# An antibody Fv against a putative sensory transduction regulator

The starting design was an antibody Fv directed at a putative sensory transduction regulator from Haloactinopolyspora alba, possibly a single domain of that protein.

Target sequence: MDADYTVEGGDVYGRWEQGIFQFSDLGERDAEPVLQVHGTWELVLPEDAYPQAALFCNEWNAVNAWPKAYAQIEEVEHVVGIFGETTVDLTAAPTAEQVELVVSQGIGTALLLFDAAAEAFPDARAIE

Starting design: VH: EVQLVESGGGLVQPGGSLRLSCAASGFNISNYNIHWVRQAPGKGLEWVGLIEVSNGRTIYDPKFQDRATISADNSKNTAYLQMNSLRAEDTAVYYCAREFMYIIKYWGQGTLVTVSS VL: DIQMTQSPSSLSASVGDRVTITCRASRDLRGMVNWYQQKPGKAPKVLIYYADRVLEGVPSRFSGSGSGTDYTLTISSLQPEDFATYYCLQSVQPPQTFGQGTKVEIK

Predicted structure:
């Protein structure tokens, strides 16, 4: 697995074939160690496709354990994005190997979501 | 139309402070990340930092962290860069920019700060 | 900090020439590289994002490529309006860092 995760200040980002992933240690703000793997599909939909995108994400979540899928309107850009997010509480002080597995699963399942989105929305396009 | 306009530049003495404004129109800054980037005359671009306006989180290049503060005022739809302890090497055009999908994409026109005695 | 070494720092080329500008990073960038064009007196404008994606409206003669630590911007047939300075930017992690720039002059 070629995921790169380092603890250096700020979040870490990486590009995969269908999307961009952000890796965050959210616990630095409040309390407990919380890892987030947040995937952004690189394609977007027209703003008026939001109901269909939301339904697609809801159906994904109904049959898949990971990732949490959601759609969001970018009102200024007039587009709809699709996202896949895995958030894990790591209070039990996981090993580096356990962290790597969570990251790999978060990436892998979001890439499957994005493949499904591309099939469901063949008219999706690159950002302008 | 999306637009960012910087202001507050000008002549400042060494050791002084500046506060630059980044007024946004065509979008609500509260939903976006706003970056500050500077460029000394004849030189390259240098990233200063950002604010995630939605939650107030700021991230700085360490070389500025002890003397720079980035903030935002949602009621004025404006982001700010405050810099203290200015030196001659801080002379630059200062840009603000809005991120979209992790891309620093929409830039203002820049405002010139000259640090000179 | 991630060091970004851009080469060449300047070049002169004729209209129609193929121009190649490279960025080398001190660590794997995972494709998180954007390329900017800046004309004198103007703010930078993004041309290429995520290493190889071309923004809508950018002429097709511009392309990006690369992986790992090595990334390239190519102008396949240089035009007079391409006189500018070009920058790469890594957005893998803060502080985001620019290459030092490549000034392209048309001869």
């Amino acid at each position: 697995m070629d995921a790169d995760y380092t603890v250096e200040g700020g979040d870490v980002y990486g590009r995969w074939e269908q999307g961009i992933f952000q890796f965050s240690d959210l616990g630095e703000r409040d309390a407990e160690p919380v890892l987030q793997v947040h995937g952004t599909w690189e394609l977007v939909l027209p703003e008026d496709a939001y109901p269909q995108a939301a339904l697609f994400c809801n159906e994904w979540n109904a049959v898949n354990a990971w990732p949490k899928a959601y759609a969001q309107i970018e009102e200024v850009e007039h587009v709809v994005g699709i996202f896949g997010e895995t958030t894990v509480d790591l209070t039990a002080a996981p090993t580096a190997e356990q962290v790597e597995l969570v990251v790999s699963q978060g990436i892998g399942t979001a890439l499957l979501l994005f493949d499904a989105a591309a099939e469901a929305f063949p008219d999706a396009r690159a950002i302008e | 139309e999306v637009q960012l306009v910087e202001s507050g530049g000008g002549l400042v003495q060494p050791g002084g402070s500046l506060r630059l404004s980044c007024a946004a129109s065509g979008f609500n800054i509260s939903n976006y990340n706003i970056h500050w980037v500077r460029q000394a005359p004849g030189k390259g671009l240098e990233w200063v930092g950002l604010i995630e306006v939605s939650n107030g989180r700021t991230i700085y290049d360490p070389k500025f962290q002890d003397r720079a503060t980035i903030s935002a005022d949602n009621s004025k739809n404006t982001a700010y860069l405050q810099m203290n302890s200015l030196r001659a090497e801080d002379t630059a055009v200062y840009y603000c920019a809005r991120e979209f999908m992790y891309i620093i994409k929409y830039w203002g026109q820049g405002t010139l700060v000259t640090v000179s005695s | 900090d991630i060091q970004m070494t851009q080469s060449p720092s300047s070049l002169s080329a004729s209209v129609g020439d193929r121009v190649t500008i490279t960025c080398r990073a001190s660590r794997d960038l995972r494709g998180m590289v954007n390329w900017y064009q800046q004309k004198p007196g103007k703010a930078p404008k993004v041309l290429i994002y995520y290493a190889d994606r071309v923004l809508e409206g950018v002429p097709s003669r511009f392309s990006g490529s690369g992986s790992g630590t090595d990334y390239t911007l190519t102008i396949s047939s240089l035009q007079p309006e391409d006189f500018a300075t070009y920058y790469c930017l890594q957005s893998v992690q803060p502080p985001q860092t620019f290459g030092q720039g490549t000034k392209v002059e048309i001869k």

All structures and binding outcomes described here came from computation, not from measurement. Numbering runs sequentially along each chain and follows no antibody scheme. Binder residues are marked heavy or light, and all others belong to the target.

The light chain lay along a target strand, where light V92 made a backbone hydrogen bond to Y13, and light R30 and light Y50 did likewise to R15. Light M32, light Y50 and heavy Y102 gathered around target I20. The heavy CDR3 also reached an acidic patch, with heavy F100 against E74 and E77 and heavy R98 in a salt bridge with E77. The target's last residues, I127 and E128, rested between that loop and the light CDR2.

## Trial 1: heavy Y102I + light D52L

Heavy Y102I + light D52L was predicted to be tolerated, ranking about level with the starting design, which remained the running best. In the heavy CDR3, the tyrosine had lain against Y13, I20 and Q22 and hydrogen-bonded to Q22 and T40. Isoleucine kept only the contacts with Y13 and I20. In the light CDR2, leucine gave up the aspartate's salt bridge to R15.

These polar interactions seemed dispensable, although new contacts elsewhere, including heavy I59 against G9 and G10, may have offset their loss.

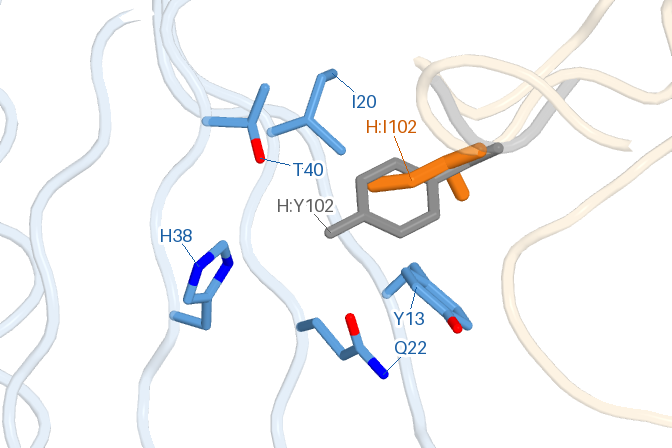
Heavy Y102I beside target Y13, I20, Q22, H38 and T40, with the old side chain in gray, the new one in orange and target residues in blue. Dashes in these pictures mark polar contacts in a single prediction; the text follows the consensus of the predictions, so the two can differ.

## Trial 2: light Y50D

With light Y50D, predicted affinity fell sharply, and the substitution was discarded. This CDR2 tyrosine had covered R15 and I20 while its backbone bonded to R15. The variant could not be placed reliably on the target, so its contacts were unknown. An aspartate might seem a natural partner for arginine, but a short, charged side chain probably could not replace a broad ring over I20 and the nonpolar stem of R15.

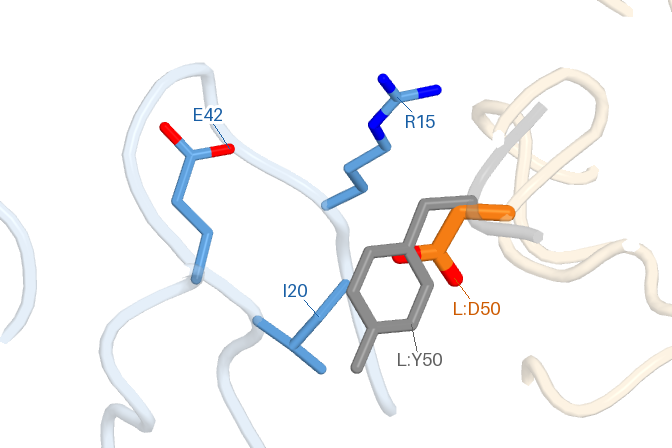
Light Y50D with target R15, I20 and E42.

## Trial 3: heavy M101R + light V92Q

Heavy M101R + light V92Q ranked better and became the running best. In the heavy CDR3, methionine had touched E42 and I127, whereas arginine lay against T40 and hydrogen-bonded to the backbone of W41. In the light CDR3, glutamine preserved the main-chain pairing with Y13 and added a side-chain bond to that residue's backbone. Heavy Y32 lost its hydrogen bond to E74.

Both new side chains were long hydrogen-bond donors, plausibly suited to reaching exposed target backbone. Because they arrived together, neither could be credited alone.

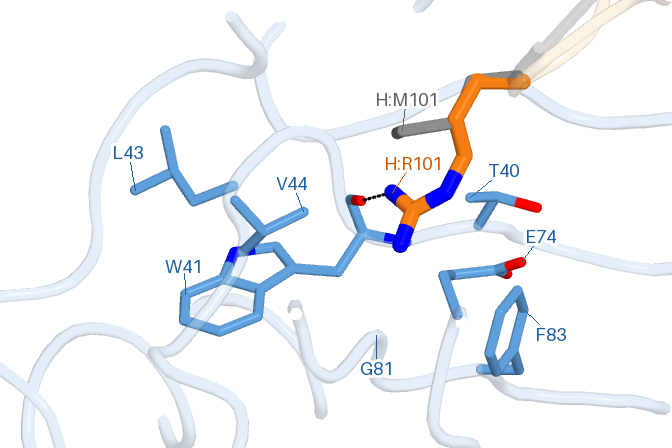
Heavy M101R among target T40, W41, L43, V44, E74, G81 and F83.

## Trial 4: heavy I103V + light Y50E + light D52R

The combination heavy I103V + light Y50E + light D52R was predicted to be severely damaging and was not kept. Light E50 still touched R15 and I20 and formed a salt bridge with R15, but the tyrosine's backbone hydrogen bond was gone. Light R52 lost the aspartate's bridge to R15 and found no lasting partner. In the CDR3, heavy I103 had only grazed I127, and valine made no stable contact. Heavy R101 also withdrew from T40, and heavy Y102 from Q22.

The new salt bridge was evidently not enough. Loss of the ring at light 50 was a likely cause, given trial 2, though the other substitutions may have contributed.

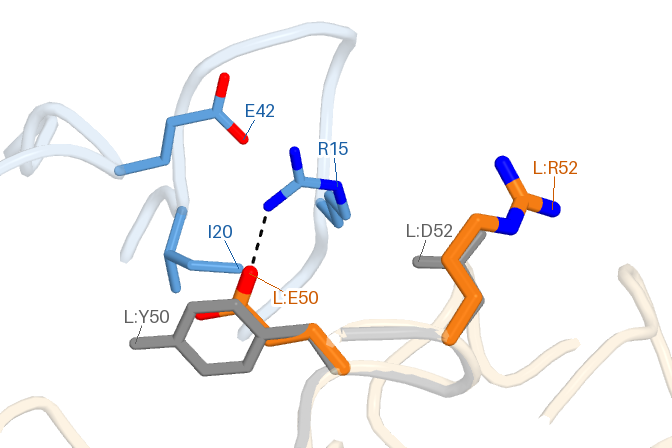
Light Y50E + light D52R near target R15, I20 and E42.

## Trial 5: heavy F27V + light R53G

Predicted affinity was essentially unchanged by heavy F27V + light R53G, and the running best stood. In the heavy CDR1, valine touched V76 as phenylalanine had. In the light CDR2, glycine erased the arginine's salt bridges with E17 and E42, but also removed a positive charge from beside R15. Lost attraction and relieved repulsion may have roughly cancelled.

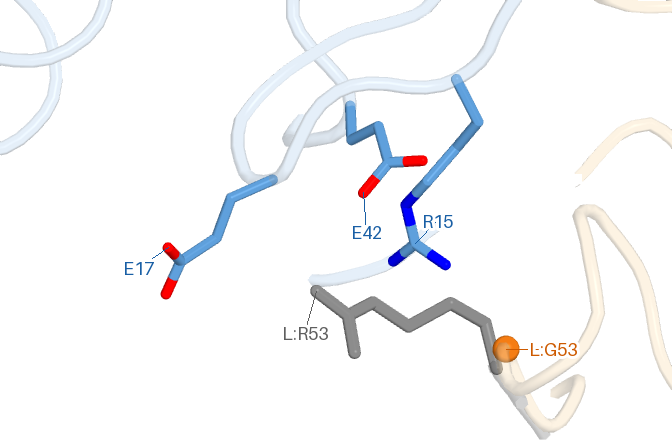
Light R53G with target R15, E17 and E42.

## Trial 6: heavy F100L

Heavy F100L ranked about the same as the running best and was not carried forward. Leucine retained this CDR3 position's contacts with E77 and I127 but no longer reached E74. Nearby, light Y49 gained a hydrogen bond to the backbone of I127 and light R53 met A126, while heavy R101 left T40. A smaller nonpolar side chain apparently served about as well as the phenyl ring.

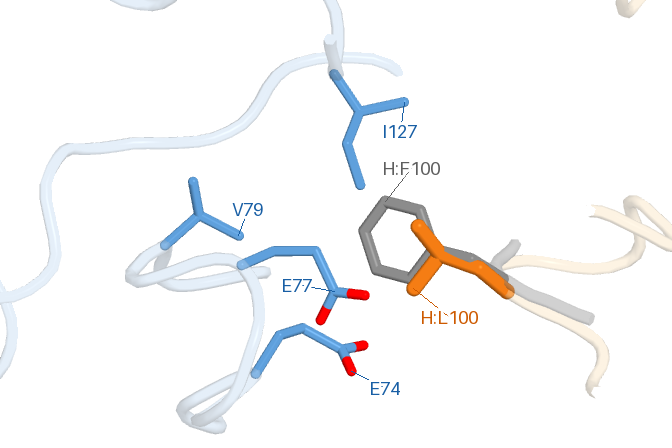
Heavy F100L beside target E74, E77, V79 and I127.

## Trial 7: heavy Y106K + light M32T

Heavy Y106K + light M32T was predicted to be tolerated without benefit, leaving the running best in place. At the end of the heavy CDR3, lysine lost the tyrosine's hydrogen bond to E77 and, despite its charge, formed no steady salt bridge. In the light CDR1, threonine stayed against Y13 and G14 but fell short of R15 and I20, which methionine had reached.

Light Q92 lost its side-chain bond to Y13, while new hydrogen bonds joined heavy Y102 to H38 and light R53 to the backbone of E17. The lost contacts may have been minor, or balanced by these gains.

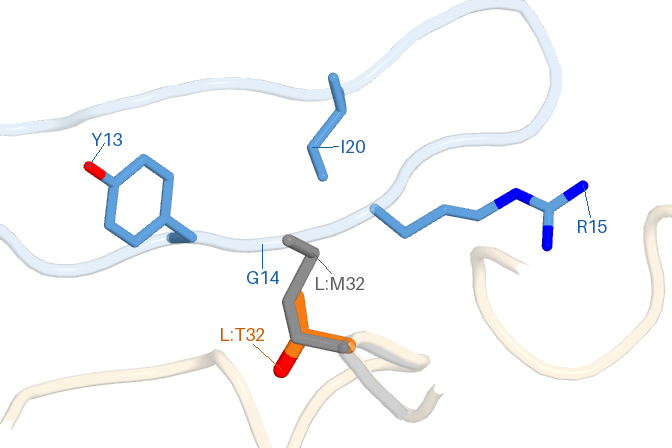
Light M32T alongside target Y13, G14, R15 and I20.

## Trial 8: heavy F100E

With heavy F100E, predicted affinity held about steady, and the running best was retained. Glutamate kept the contact with E77, lost the ring's packing against E74 and I127, and brought its negative charge close to E74 and E77. Heavy R101 again left T40. An acid among acids would ordinarily be unfavorable, and the contacts did not explain why no penalty appeared.

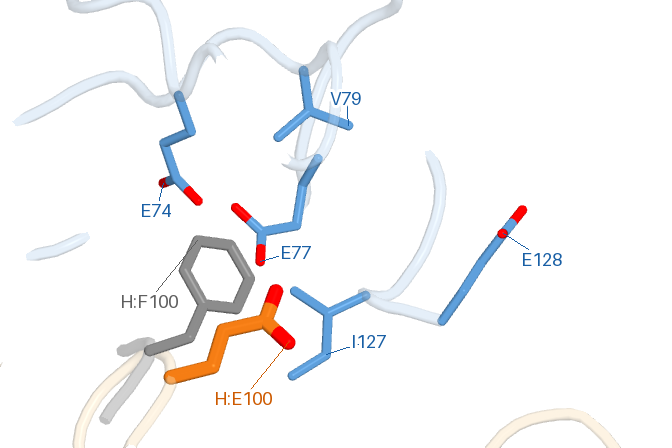
Heavy F100E among target E74, E77, V79, I127 and E128.

## Trial 9: light E56D

Light E56D made no appreciable difference to the ranking and was not adopted. Both acids at this CDR2 position touched the terminal E128, with the aspartate's charge lying close to the target's. Chain ends are often mobile and well solvated, which may have softened the repulsion.

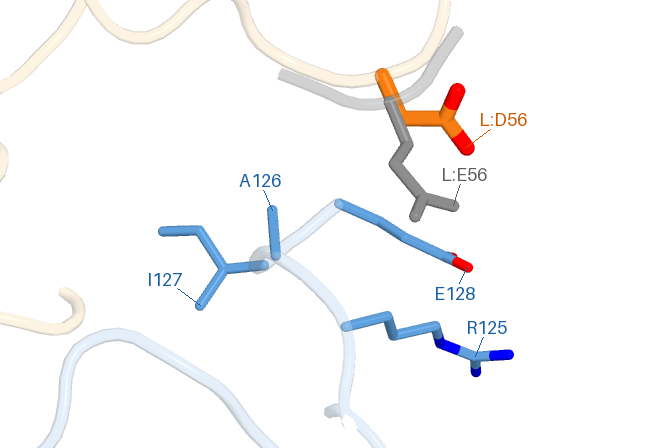
Light E56D beside target R125, A126, I127 and E128.

## Trial 10: heavy Y106R + light Y49N + light Y50K

Predicted affinity was far lower for heavy Y106R + light Y49N + light Y50K, and the set was dropped. Beforehand, heavy Y106 had hydrogen-bonded to E77, the framework residue light Y49 had leaned on I127, and light Y50 had covered R15, I20 and E42. No trustworthy arrangement of the new complex emerged.

Trial 7 suggested that heavy Y106 was replaceable, so suspicion fell on the light chain. Lysine at light 50 removed the ring and would have put a positive charge near R15, but its effect could not be separated from the others.

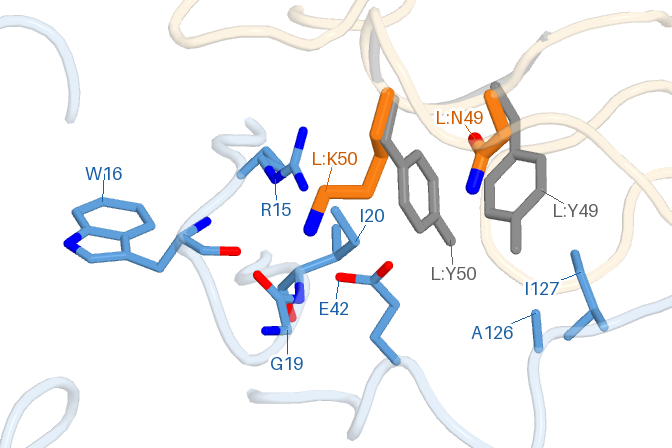
Light Y50K + light Y49N, laid onto the earlier design's pose, with target R15, W16, G19, I20, E42, A126 and I127.

## Trial 11: heavy Y102F + light V33L + light A51G

Heavy Y102F + light V33L + light A51G was predicted to be advantageous, and all three substitutions entered the running best. Phenylalanine kept the ring against Y13 and I20, gave up the hydrogen bond to Q22 and touched T40. Neither valine nor leucine at light 33, in the CDR1, made lasting contact with the target. In the CDR2, light A51 had only brushed R15, and glycine stood clear of it. Heavy V2 lost contact with V76.

Removing the hydroxyl may have made the ring easier to bury, or the light substitutions may have adjusted the loops beside R15. The contacts did not settle which mattered.

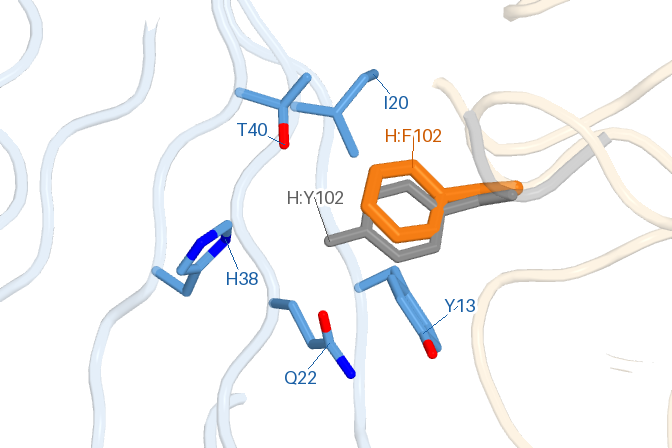
Heavy Y102F with target Y13, I20, Q22, H38 and T40.

## Trial 12: light R30E + light Y50W

Light R30E + light Y50W ranked worse and was set aside. In the CDR1, glutamate preserved the main-chain pairing with R15 but lost the arginine's additional bond to that backbone and its packing against G14 and W16. It also sat near the like-charged D2. Tryptophan kept the tyrosine's contacts with R15 and I20 and extended to E42.

The visible losses pointed toward light R30E, although a cost from the bulkier ring could not be excluded.

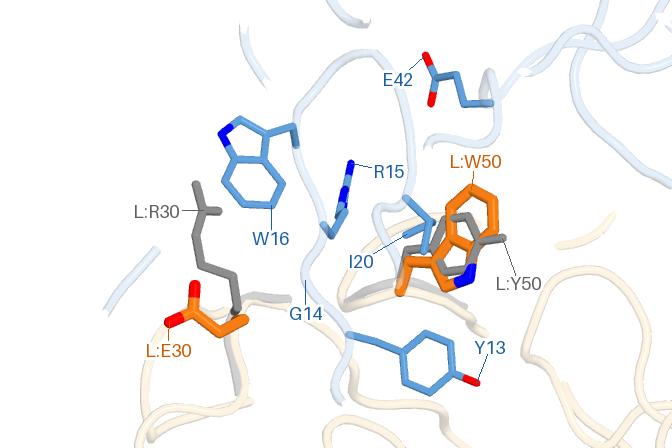
Light R30E + light Y50W along target Y13, G14, R15, W16, I20 and E42.

## Trial 13: light R53K

Light R53K was predicted to be tolerated, with no gain to displace the running best. Lysine reproduced both the salt bridge to E42 and the proximity to positively charged R15, which it now also touched. The balance of charges was much the same, consistent with the level result.

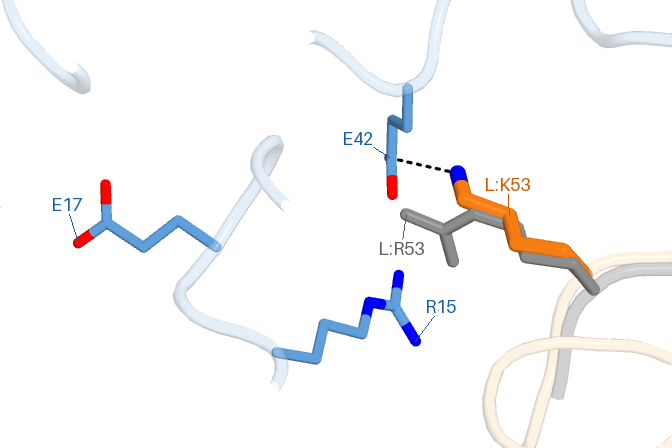
Light R53K near target R15, E17 and E42.

## Trial 14: heavy F100Y

Predicted affinity rose with heavy F100Y, making this variant the running best. Tyrosine kept the ring's contacts with E74, E77 and I127 and added a hydrogen bond to E74. Elsewhere, heavy I59 met G10 and light P94 met V7, while heavy R101 left T40.

Here the gain belonged to a single substitution. Leucine and glutamate had changed little at this position, so the likely advantage was a hydroxyl donor held within reach of the E74 carboxylate.

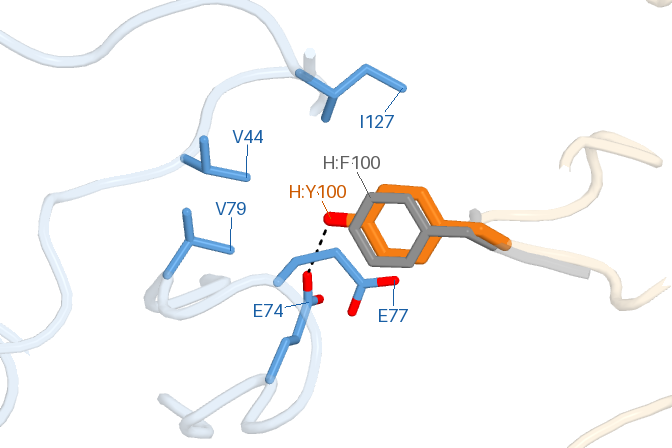
Heavy F100Y among target V44, E74, E77, V79 and I127.

## The final design

The design from trial 14 was the best overall and ranked far better than the start. It carried heavy F100Y + M101R + Y102F and light V33L + A51G + V92Q. Its interface was modelled with confidence and included a salt bridge between heavy R101 and target E74.

Final design: VH: EVQLVESGGGLVQPGGSLRLSCAASGFNISNYNIHWVRQAPGKGLEWVGLIEVSNGRTIYDPKFQDRATISADNSKNTAYLQMNSLRAEDTAVYYCAREYRFIIKYWGQGTLVTVSS VL: DIQMTQSPSSLSASVGDRVTITCRASRDLRGMLNWYQQKPGKAPKVLIYYGDRVLEGVPSRFSGSGSGTDYTLTISSLQPEDFATYYCLQSQQPPQTFGQGTKVEIK

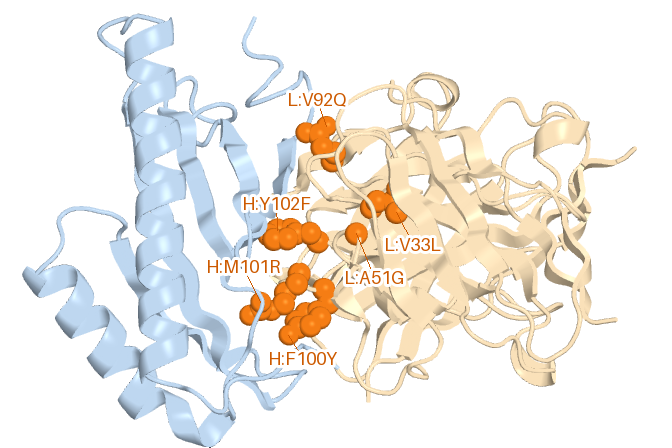
The whole final complex, with the target in pale blue, the binder in pale orange and side chains that differ from the start as orange spheres.

## What the target wanted from a binder

Along the target strand from Y13 to W16, the predictions favored backbone hydrogen bonds from light 30 and light 92, with arginine and glutamine there adding side-chain bonds. They favored nonpolar cover for I20, supplied by tyrosine at light 50 and a hydrophobic residue at heavy 102, where phenylalanine was part of the best design.

At the acidic patch, the predictions favored hydrogen-bond donors. Tyrosine at heavy 100 reached E74, and arginine at heavy 101 reached both E74 and the W41 backbone. Heavy R98 paired with E77 but was never varied, and the preferences at heavy 101, heavy 102, light 30 and light 92 rested only on combined substitutions.

The clearest thing to avoid was a charged residue of either sign at light 50, since every variant carrying one ranked far worse. An acid at light 30 was also suspect. Substitutions at heavy 27 and 106 and at light 32, 53 and 56 were accommodated with little change in predicted affinity, and several salt bridges appeared expendable. Overall, the predictions favored an aromatic ring over R15 and I20, supported by donors to the target's backbone and to E74.